A binder for this site has to suit two kinds of chemistry at once. The surface of YceD, the large ribosomal RNA subunit accumulation protein from Psittacicella, mixes greasy side chains that favor burial with charged groups and loop backbone that need polar partners or water. The starting point is a helical minibinder of 68 residues. Every structure and outcome here comes from prediction, not from experiment.

Target sequence: MNVKIPAFINIRNEANRRSDFKGIIQKDNFKRFPLDTVKSINSDAEVELSCEFDYEKHPLARGKAKINVTSTCMRCMEDFSYDVIAEFILCAVSSEEQADSLPPEYSPLLINEFGEVNLIEGIEEELIMNIALTPKHPNESCNPFLDATEYADEDEEEHTPVNNPFAALNELKGKLGK

Starting binder: NIEYLMMKLEQLKAKLEHLKILLKKFEKRAKENGDKKEDESLIKRIRWRIKRIKRMMRKIKRKMRAAQ

The predicted pose of the binder on its target:
């Protein structure tokens, strides 16, 4: 079932219920995205997350978000589309001091006066952190002089972030957090 | 384990450099676009993440010195 991801949630309450969310964030919500390296957002964000407590009773929203974007390749200057994927562990905190005490793999979100976090802004930030700063086609043969990729047979669908060092770090961040 | 601490430190260094580049890009955009409130909010949040990462890096470096 594709439901809209709520803009604000109380992660502590959802962790008590062990809630799962699987749905979308409409791309119109991404006002701070794209950067100069992203020409357009092609899709709504697909989001999966689960709310839980860690062993120290920190309320977490653990999951991933994926959005498809168009960038200009910095090698050949042609446009191409690719997925930006953010894997995250969001943690509700009441202060910057509490945030400073968390493991580095947690992404703290400050709660509001109602105990809620702005989930959509938090997920937008995780996606922004995963934008390729120097976007390039995944294969090395994107030379416009050649008119075709030398490995056309390797025209596999691109499901991974392109040249994004943050993607590798995010994967390790999730594993270390366990 | 000092190898684990070294790995975490390298991960944080890479994240820090990425965030510094993002910060410069958003600061440039904010200047060009006349200080949109959403850009100012994001810039503050990126600066906060940078500050937090630097603090974590200092803590890891202290643990590494104590383990040597």
């Amino acid at each position: 079932m594709n439901v809209k991801i709520p803009a604000f949630i109380n992660i502590r309450n959802e962790a008590n219920r062990r809630s799962d969310f699987k749905g979308i964030i409409q791309k119109d919500n991404f006002k701070r995205f794209p950067l100069d390296t992203v020409k357009s957002i092609n899709s709504d964000a697909e989001v999966e997350l689960s709310c839980e407590f860690d062993y120290e009773k920190h309320p977490l929203a653990r999951g991933k978000a994926k959005i498809n974007v168009t960038s200009t390749c910095m090698r050949c200057m042609e446009d191409f589309s690719y997925d930006v994927i953010a894997e995250f562990i969001l943690c509700a905190v009441s202060s910057e001091e509490q945030a400073d005490s968390l493991p580095p793999e947690y992404s703290p979100l400050l709660i509001n006066e109602f105990g809620e976090v702005n989930l959509i802004e938090g997920i937008e930030e995780e996606l922004i952190m995963n934008i390729a700063l120097t976007p390039k086609h995944p294969n090395e043969s994107c030379n416009p002089f050649l008119d075709a990729t030398e490995y056309a047979d390797e025209d596999e669908e691109e499901h991974t972030p392109v040249n994004n060092p943050f993607a590798a770090l995010n994967e390790l961040k999730g594993k270390l957090g366990k | 384990n000092i190898e684990y601490l070294m790995m975490k430190l390298e991960q944080l260094k890479a994240k820090l450099e990425h965030l510094k580049i993002l910060l410069k890009k958003f600061e440039k955009r904010a200047k060009e676009n006349g200080d949109k409130k959403e850009d100012e909010s994001l810039i503050k949040r990126i600066r906060w993440r940078i500050k937090r990462i630097k603090r974590m890096m200092r803590k890891i470096k202290r643990k590494m010195r104590a383990a040597q």

Each design edits the baseline, meaning the best binder so far, and is compared with it.

The predicted affinity class for Lys15Tyr + Arg45Gln is compromised. On the binder's first helix, Tyr15 reaches target Glu125, Ile128 and Met129, where lysine had no steady partner. On the second helix, neutral Gln45 gives up arginine's salt bridge to target Glu125. The binder also docks differently, so neither edit can be judged alone. The starting binder remains the baseline.

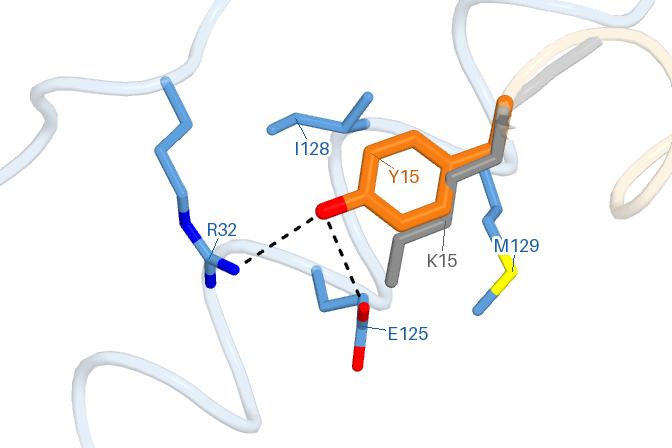
Lys15Tyr near target Glu125, Ile128 and Met129, with the old binder laid onto the new pose, the old side chain gray, the new one orange and target residues blue. Each close-up shows one of several predicted models, with close polar atoms joined by dashes; only those that persist from model to model count as bonds in the text.

For Glu38Lys, the predicted binding outlook is positive. This second-helix position still lies against target Arg32, but lysine adds a hydrogen bond to the backbone of target Lys31, and binder Ser41 gains one to Arg32. A positive charge beside a basic loop looks unpromising, yet lysine can donate a hydrogen bond to a backbone carbonyl as glutamate cannot, which may explain the gain. This becomes the baseline.

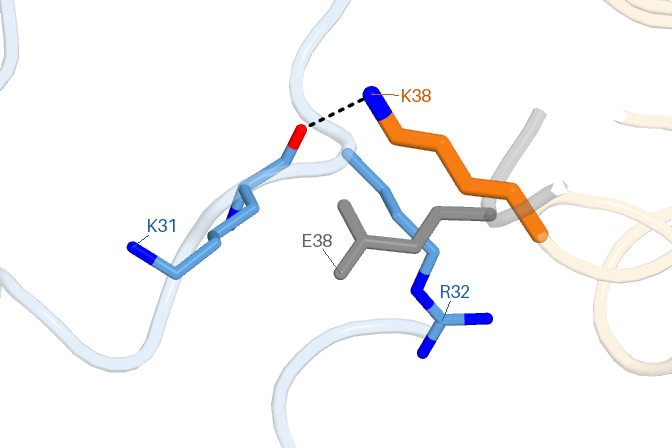
Glu38Lys beside target Lys31 and Arg32.

Lys44Gln is predicted to make the binder hold the target much as before. Glutamine, on the second helix, only grazes target Glu96, with which lysine formed a salt bridge. That charge pair therefore seems to contribute little. The edit is not kept.

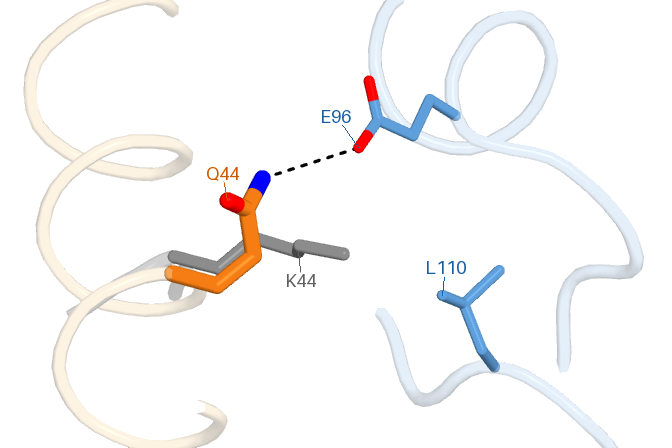
Lys44Gln with target Glu96 and Leu110.

With His18Met + Leu22Trp + Arg29Leu + Arg52Lys, predicted binding falls far below the baseline. Met18 and Leu29 cannot make the hydrogen bonds that histidine and arginine made to the target backbone, at Met129 and at Arg32 and Phe33 respectively. Lys52 only skims the stretch around target Pro103. Bulky Trp22 reaches more of the target, including Pro34, Ile128 and Ile131, but the pose shifts. Extra hydrophobic contact apparently does not make up for the other changes, and the set is dropped.

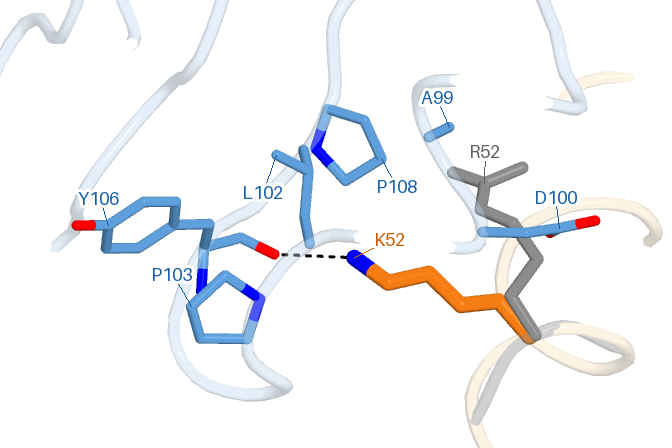
Arg52Lys near target Asp100, Leu102, Pro103 and Tyr106, with the old binder laid onto the new pose.

Trp48Phe is expected to leave the complex about as strong as it was. The smaller ring on the second helix keeps target Ala99 and Pro108, and trades Glu96 and Leu110 for Asp100. Either aromatic group seems able to cover this patch. Trp48 stays.

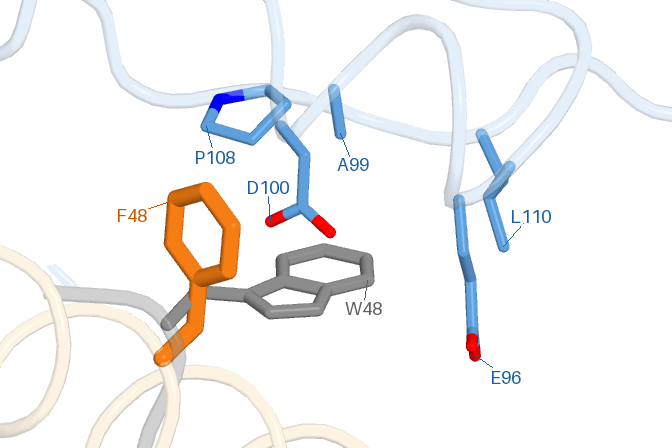
Trp48Phe among target Glu96, Ala99, Asp100, Pro108 and Leu110.

The Asp39Tyr + Arg55Lys mutant is predicted to bind more avidly than the baseline. Asp39 hardly reached target Arg32, whereas Tyr39 rests against it, and aromatic rings are good partners for arginine. Farther along the second helix, Lys55 loses arginine's hydrogen bond to the backbone of target Asp100. Tyrosine is the more plausible source of the gain, though neither edit is tested alone. Both enter the baseline.

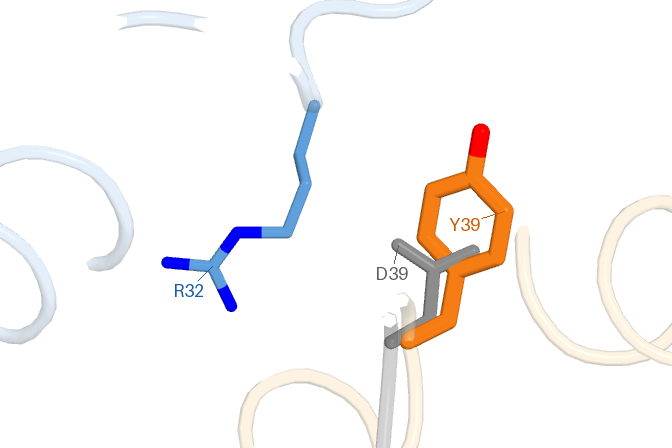
Asp39Tyr beside target Arg32.

Predicted affinity for Leu19Arg + Tyr39Trp + Ser41Asn + Arg52Tyr is severely compromised. Arg19 adds a hydrogen bond to the backbone of target Met129 but puts a charge by its greasy side chain, while Trp39 still leans on target Arg32. Asn41 loses serine's hydrogen bonds to target Arg32 and Glu125, and Tyr52 loses the bond to the backbone of target Pro103. The damage cannot be pinned on one edit, and none is kept.

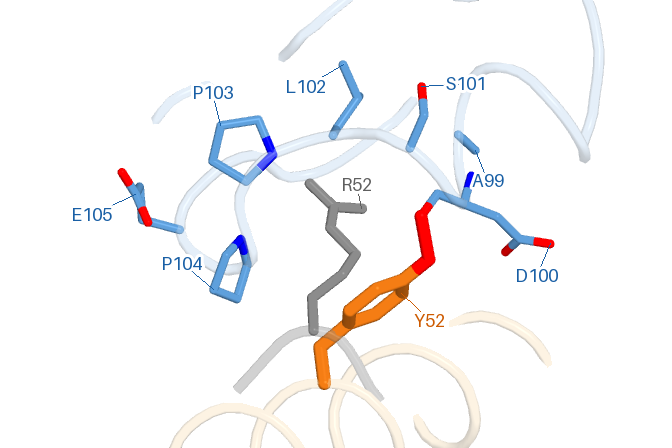
Arg52Tyr beside the target stretch from Ala99 to Glu105.

The computed binding outlook for Leu22Met + Arg45Ile is strongly negative. Met22 stays on the hydrophobic patch, exchanging target Ile131 for Ile128. Ile45 still touches target Glu125 but cannot reproduce arginine's salt bridges to Glu125 and Glu126 or its hydrogen bond to the Gly122 backbone. Leaving this acidic helix without its charged partner is the likelier cause. The baseline stands.

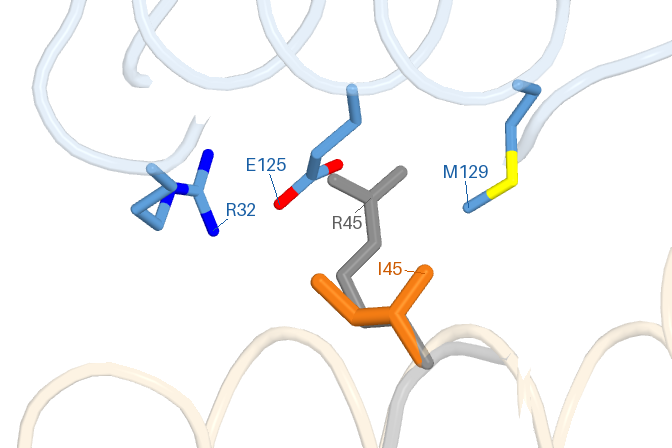
Arg45Ile with target Arg32, Glu125 and Met129, the old binder laid onto the new pose.

His18Met + Leu22Glu + Leu42Ile + Arg45His makes the binder a far weaker partner in the prediction. Met18 again forfeits hydrogen bonds to the target backbone. Glu22 brings a carboxylate to a hydrophobic patch, keeping target Leu133 but losing Met129 and Ile131. Ile42 preserves leucine's contacts. His45, shorter than arginine and mostly neutral, hydrogen-bonds to target Glu125 without the salt bridges. The pose shifts, several losses probably add up, and the edits are discarded.

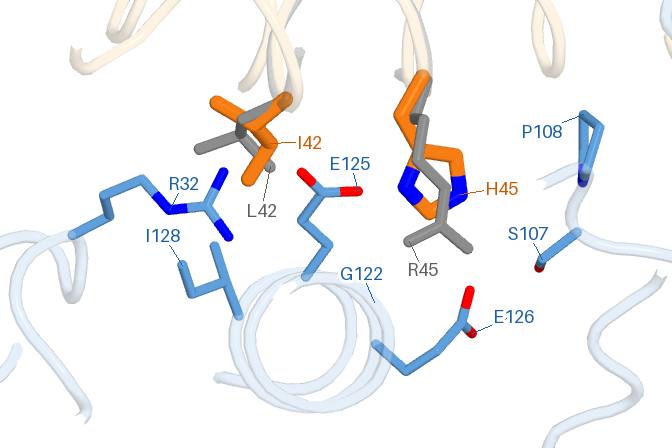
Arg45His and Leu42Ile near target Gly122, Glu125, Glu126 and Ile128.

With Phe26Arg + Ser41Phe + Arg45Lys + Lys51Ala, the binder's predicted binding ranks far beneath the baseline. Arg26 swaps packing on target Pro34 and Ile128 for polar contacts, including a salt bridge to Asp36. Phe41 cannot form serine's hydrogen bonds, and Ala51 gives up a salt bridge to target Asp100. Lys45 pairs with target Glu125 but misses Glu126 and Gly122, suggesting that charge alone does not reproduce arginine's network. The pose shifts, and the first helix loses packing on target Met129 and Leu133. The set is not adopted.

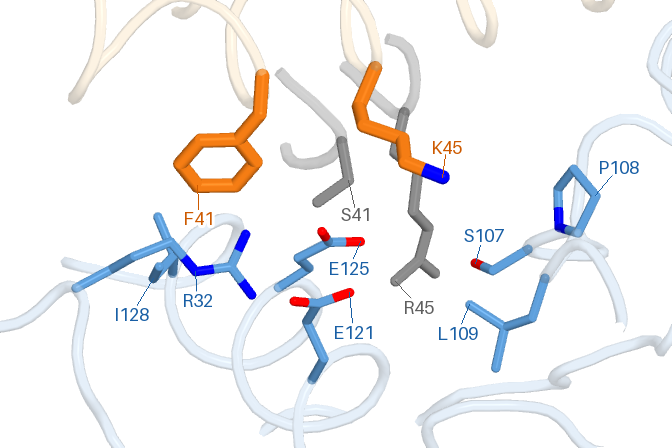
Arg45Lys and Ser41Phe near target Arg32, Leu109, Glu125 and Ile128.

Leu19Asn is expected to weaken the complex. Leucine on the first helix lies against target Met129, while the shorter, polar asparagine finds no lasting contact. Nearby, binder Leu22 also loses target Ile131. This isolated edit suggests that nonpolar cover over Met129 matters, and Leu19 stays.

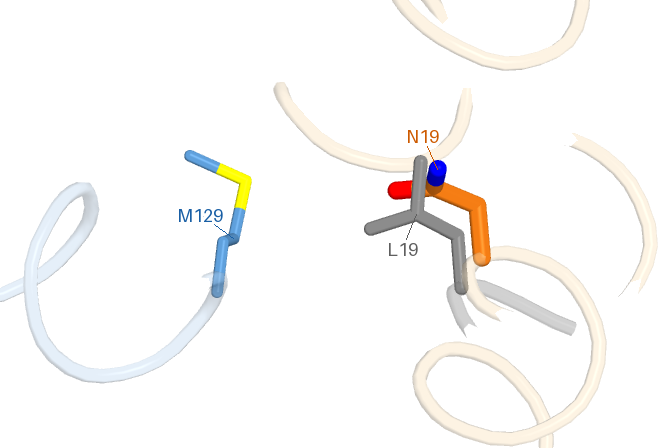
Leu19Asn beside target Met129.

The Ile21Val mutant should, by prediction, bind about as well as the baseline. Valine still meets target Leu133 from the first helix, so isoleucine's extra carbon appears dispensable. The baseline is unchanged.

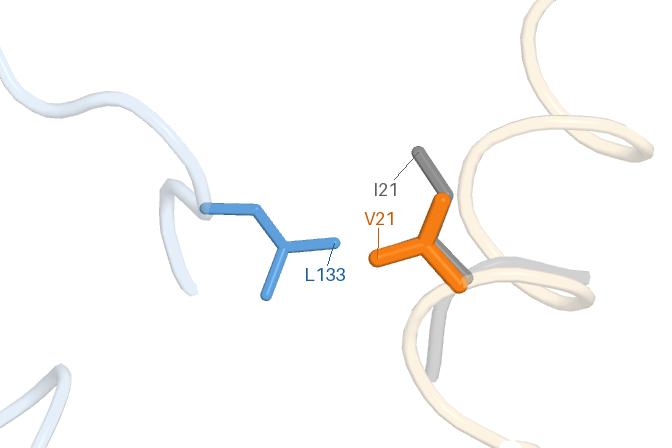
Ile21Val beside target Leu133.

The predicted affinity class for Arg52Ser is improved. Serine keeps the second helix's contact with target Pro104 and hydrogen-bonds to that residue's backbone instead of Pro103's. Binder Arg45 gains a bond to the backbone of target Pro108 while losing the one to Gly122, and binder Lys55 gains one to the backbone of target Asp100. A small hydroxyl side chain may let the helix settle against this loop better than a long one does. This becomes the baseline.

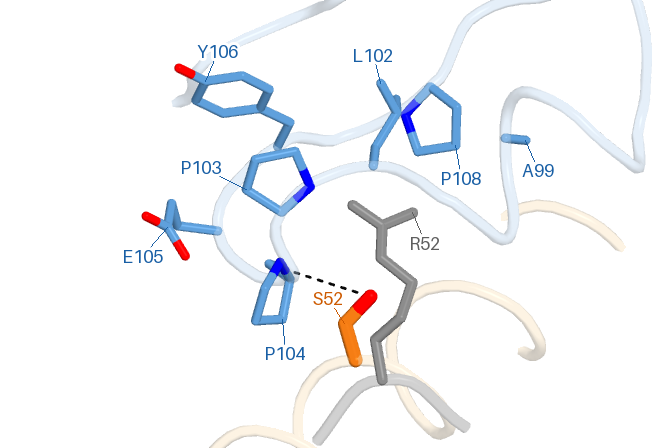
Arg52Ser beside target Leu102, Pro103, Pro104 and Glu105.

For Ile46Leu, the computed binding outlook is neutral. Both isomers reach target Met129 from the second helix, so the position seems indifferent to where the chain branches. Ile46 is retained.

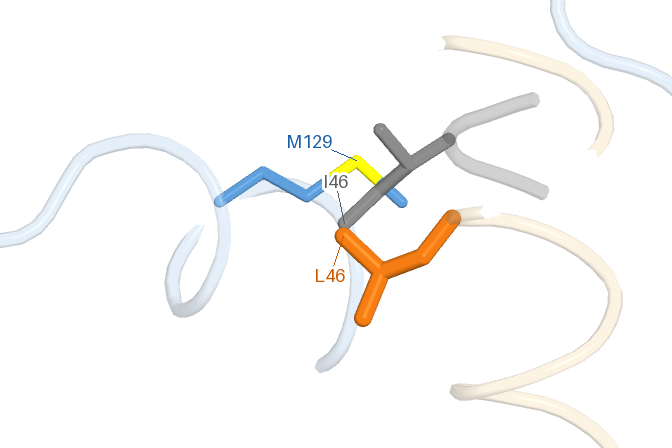
Ile46Leu beside target Met129.

Lys25Met + Lys44Arg + Lys59Arg + Ile60Thr is predicted to make the binder hold the target better. Met25 keeps its contact with target Pro34 but gives up the salt bridge to Asp36. Arg44 leaves target Glu96 to lie on Leu110. Arg59 forms a salt bridge to target Glu105 where lysine had no steady partner, and position 60 stays clear of the target. The new charge pair may help, but the credit belongs to the set, which is carried forward.

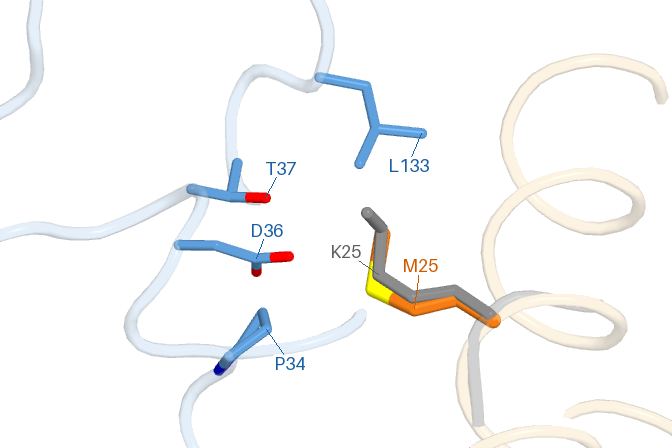
Lys25Met near target Pro34, Asp36, Thr37 and Leu133.

This design is the best overall, with a confidently modelled interface and predicted binding far better than the start's. It carries Lys25Met + Glu38Lys + Asp39Tyr + Lys44Arg + Arg52Ser + Arg55Lys + Lys59Arg + Ile60Thr.

Final binder: NIEYLMMKLEQLKAKLEHLKILLKMFEKRAKENGDKKKYESLIRRIRWRIKSIKKMMRRTKRKMRAAQ

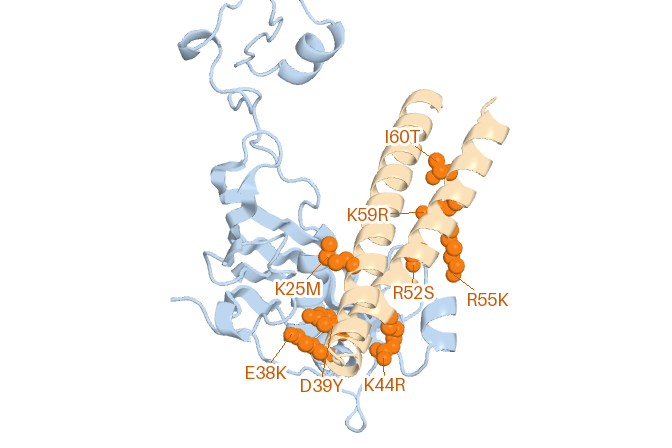
The whole final complex, with the target pale blue, the binder pale orange and side chains that differ from the start as orange spheres.

The predictions favor a binder that covers target Ile128, Met129, Ile131 and Leu133 with nonpolar side chains at positions 19, 21, 22, 26, 42 and 46, while His18 hydrogen-bonds to the neighboring target backbone. They favor arginine at binder position 45 to engage target Glu125 and Glu126: every design replacing it fares worse, though always alongside other edits. Around target Lys31 and Arg32, the preferred binder residues are Lys38, Tyr39 and Ser41. Toward target Pro104 and Pro108, they are a small polar Ser52 and an aromatic at 48, with Arg59 reaching target Glu105.

Conservative swaps at binder positions 21, 46 and 48 look tolerated, as does losing the charge at 44. The predictions argue against polar replacements at 19 and, less directly, against replacing Leu22, giving up the hydrogen bonds of His18 or Ser41, or breaking Arg45's network.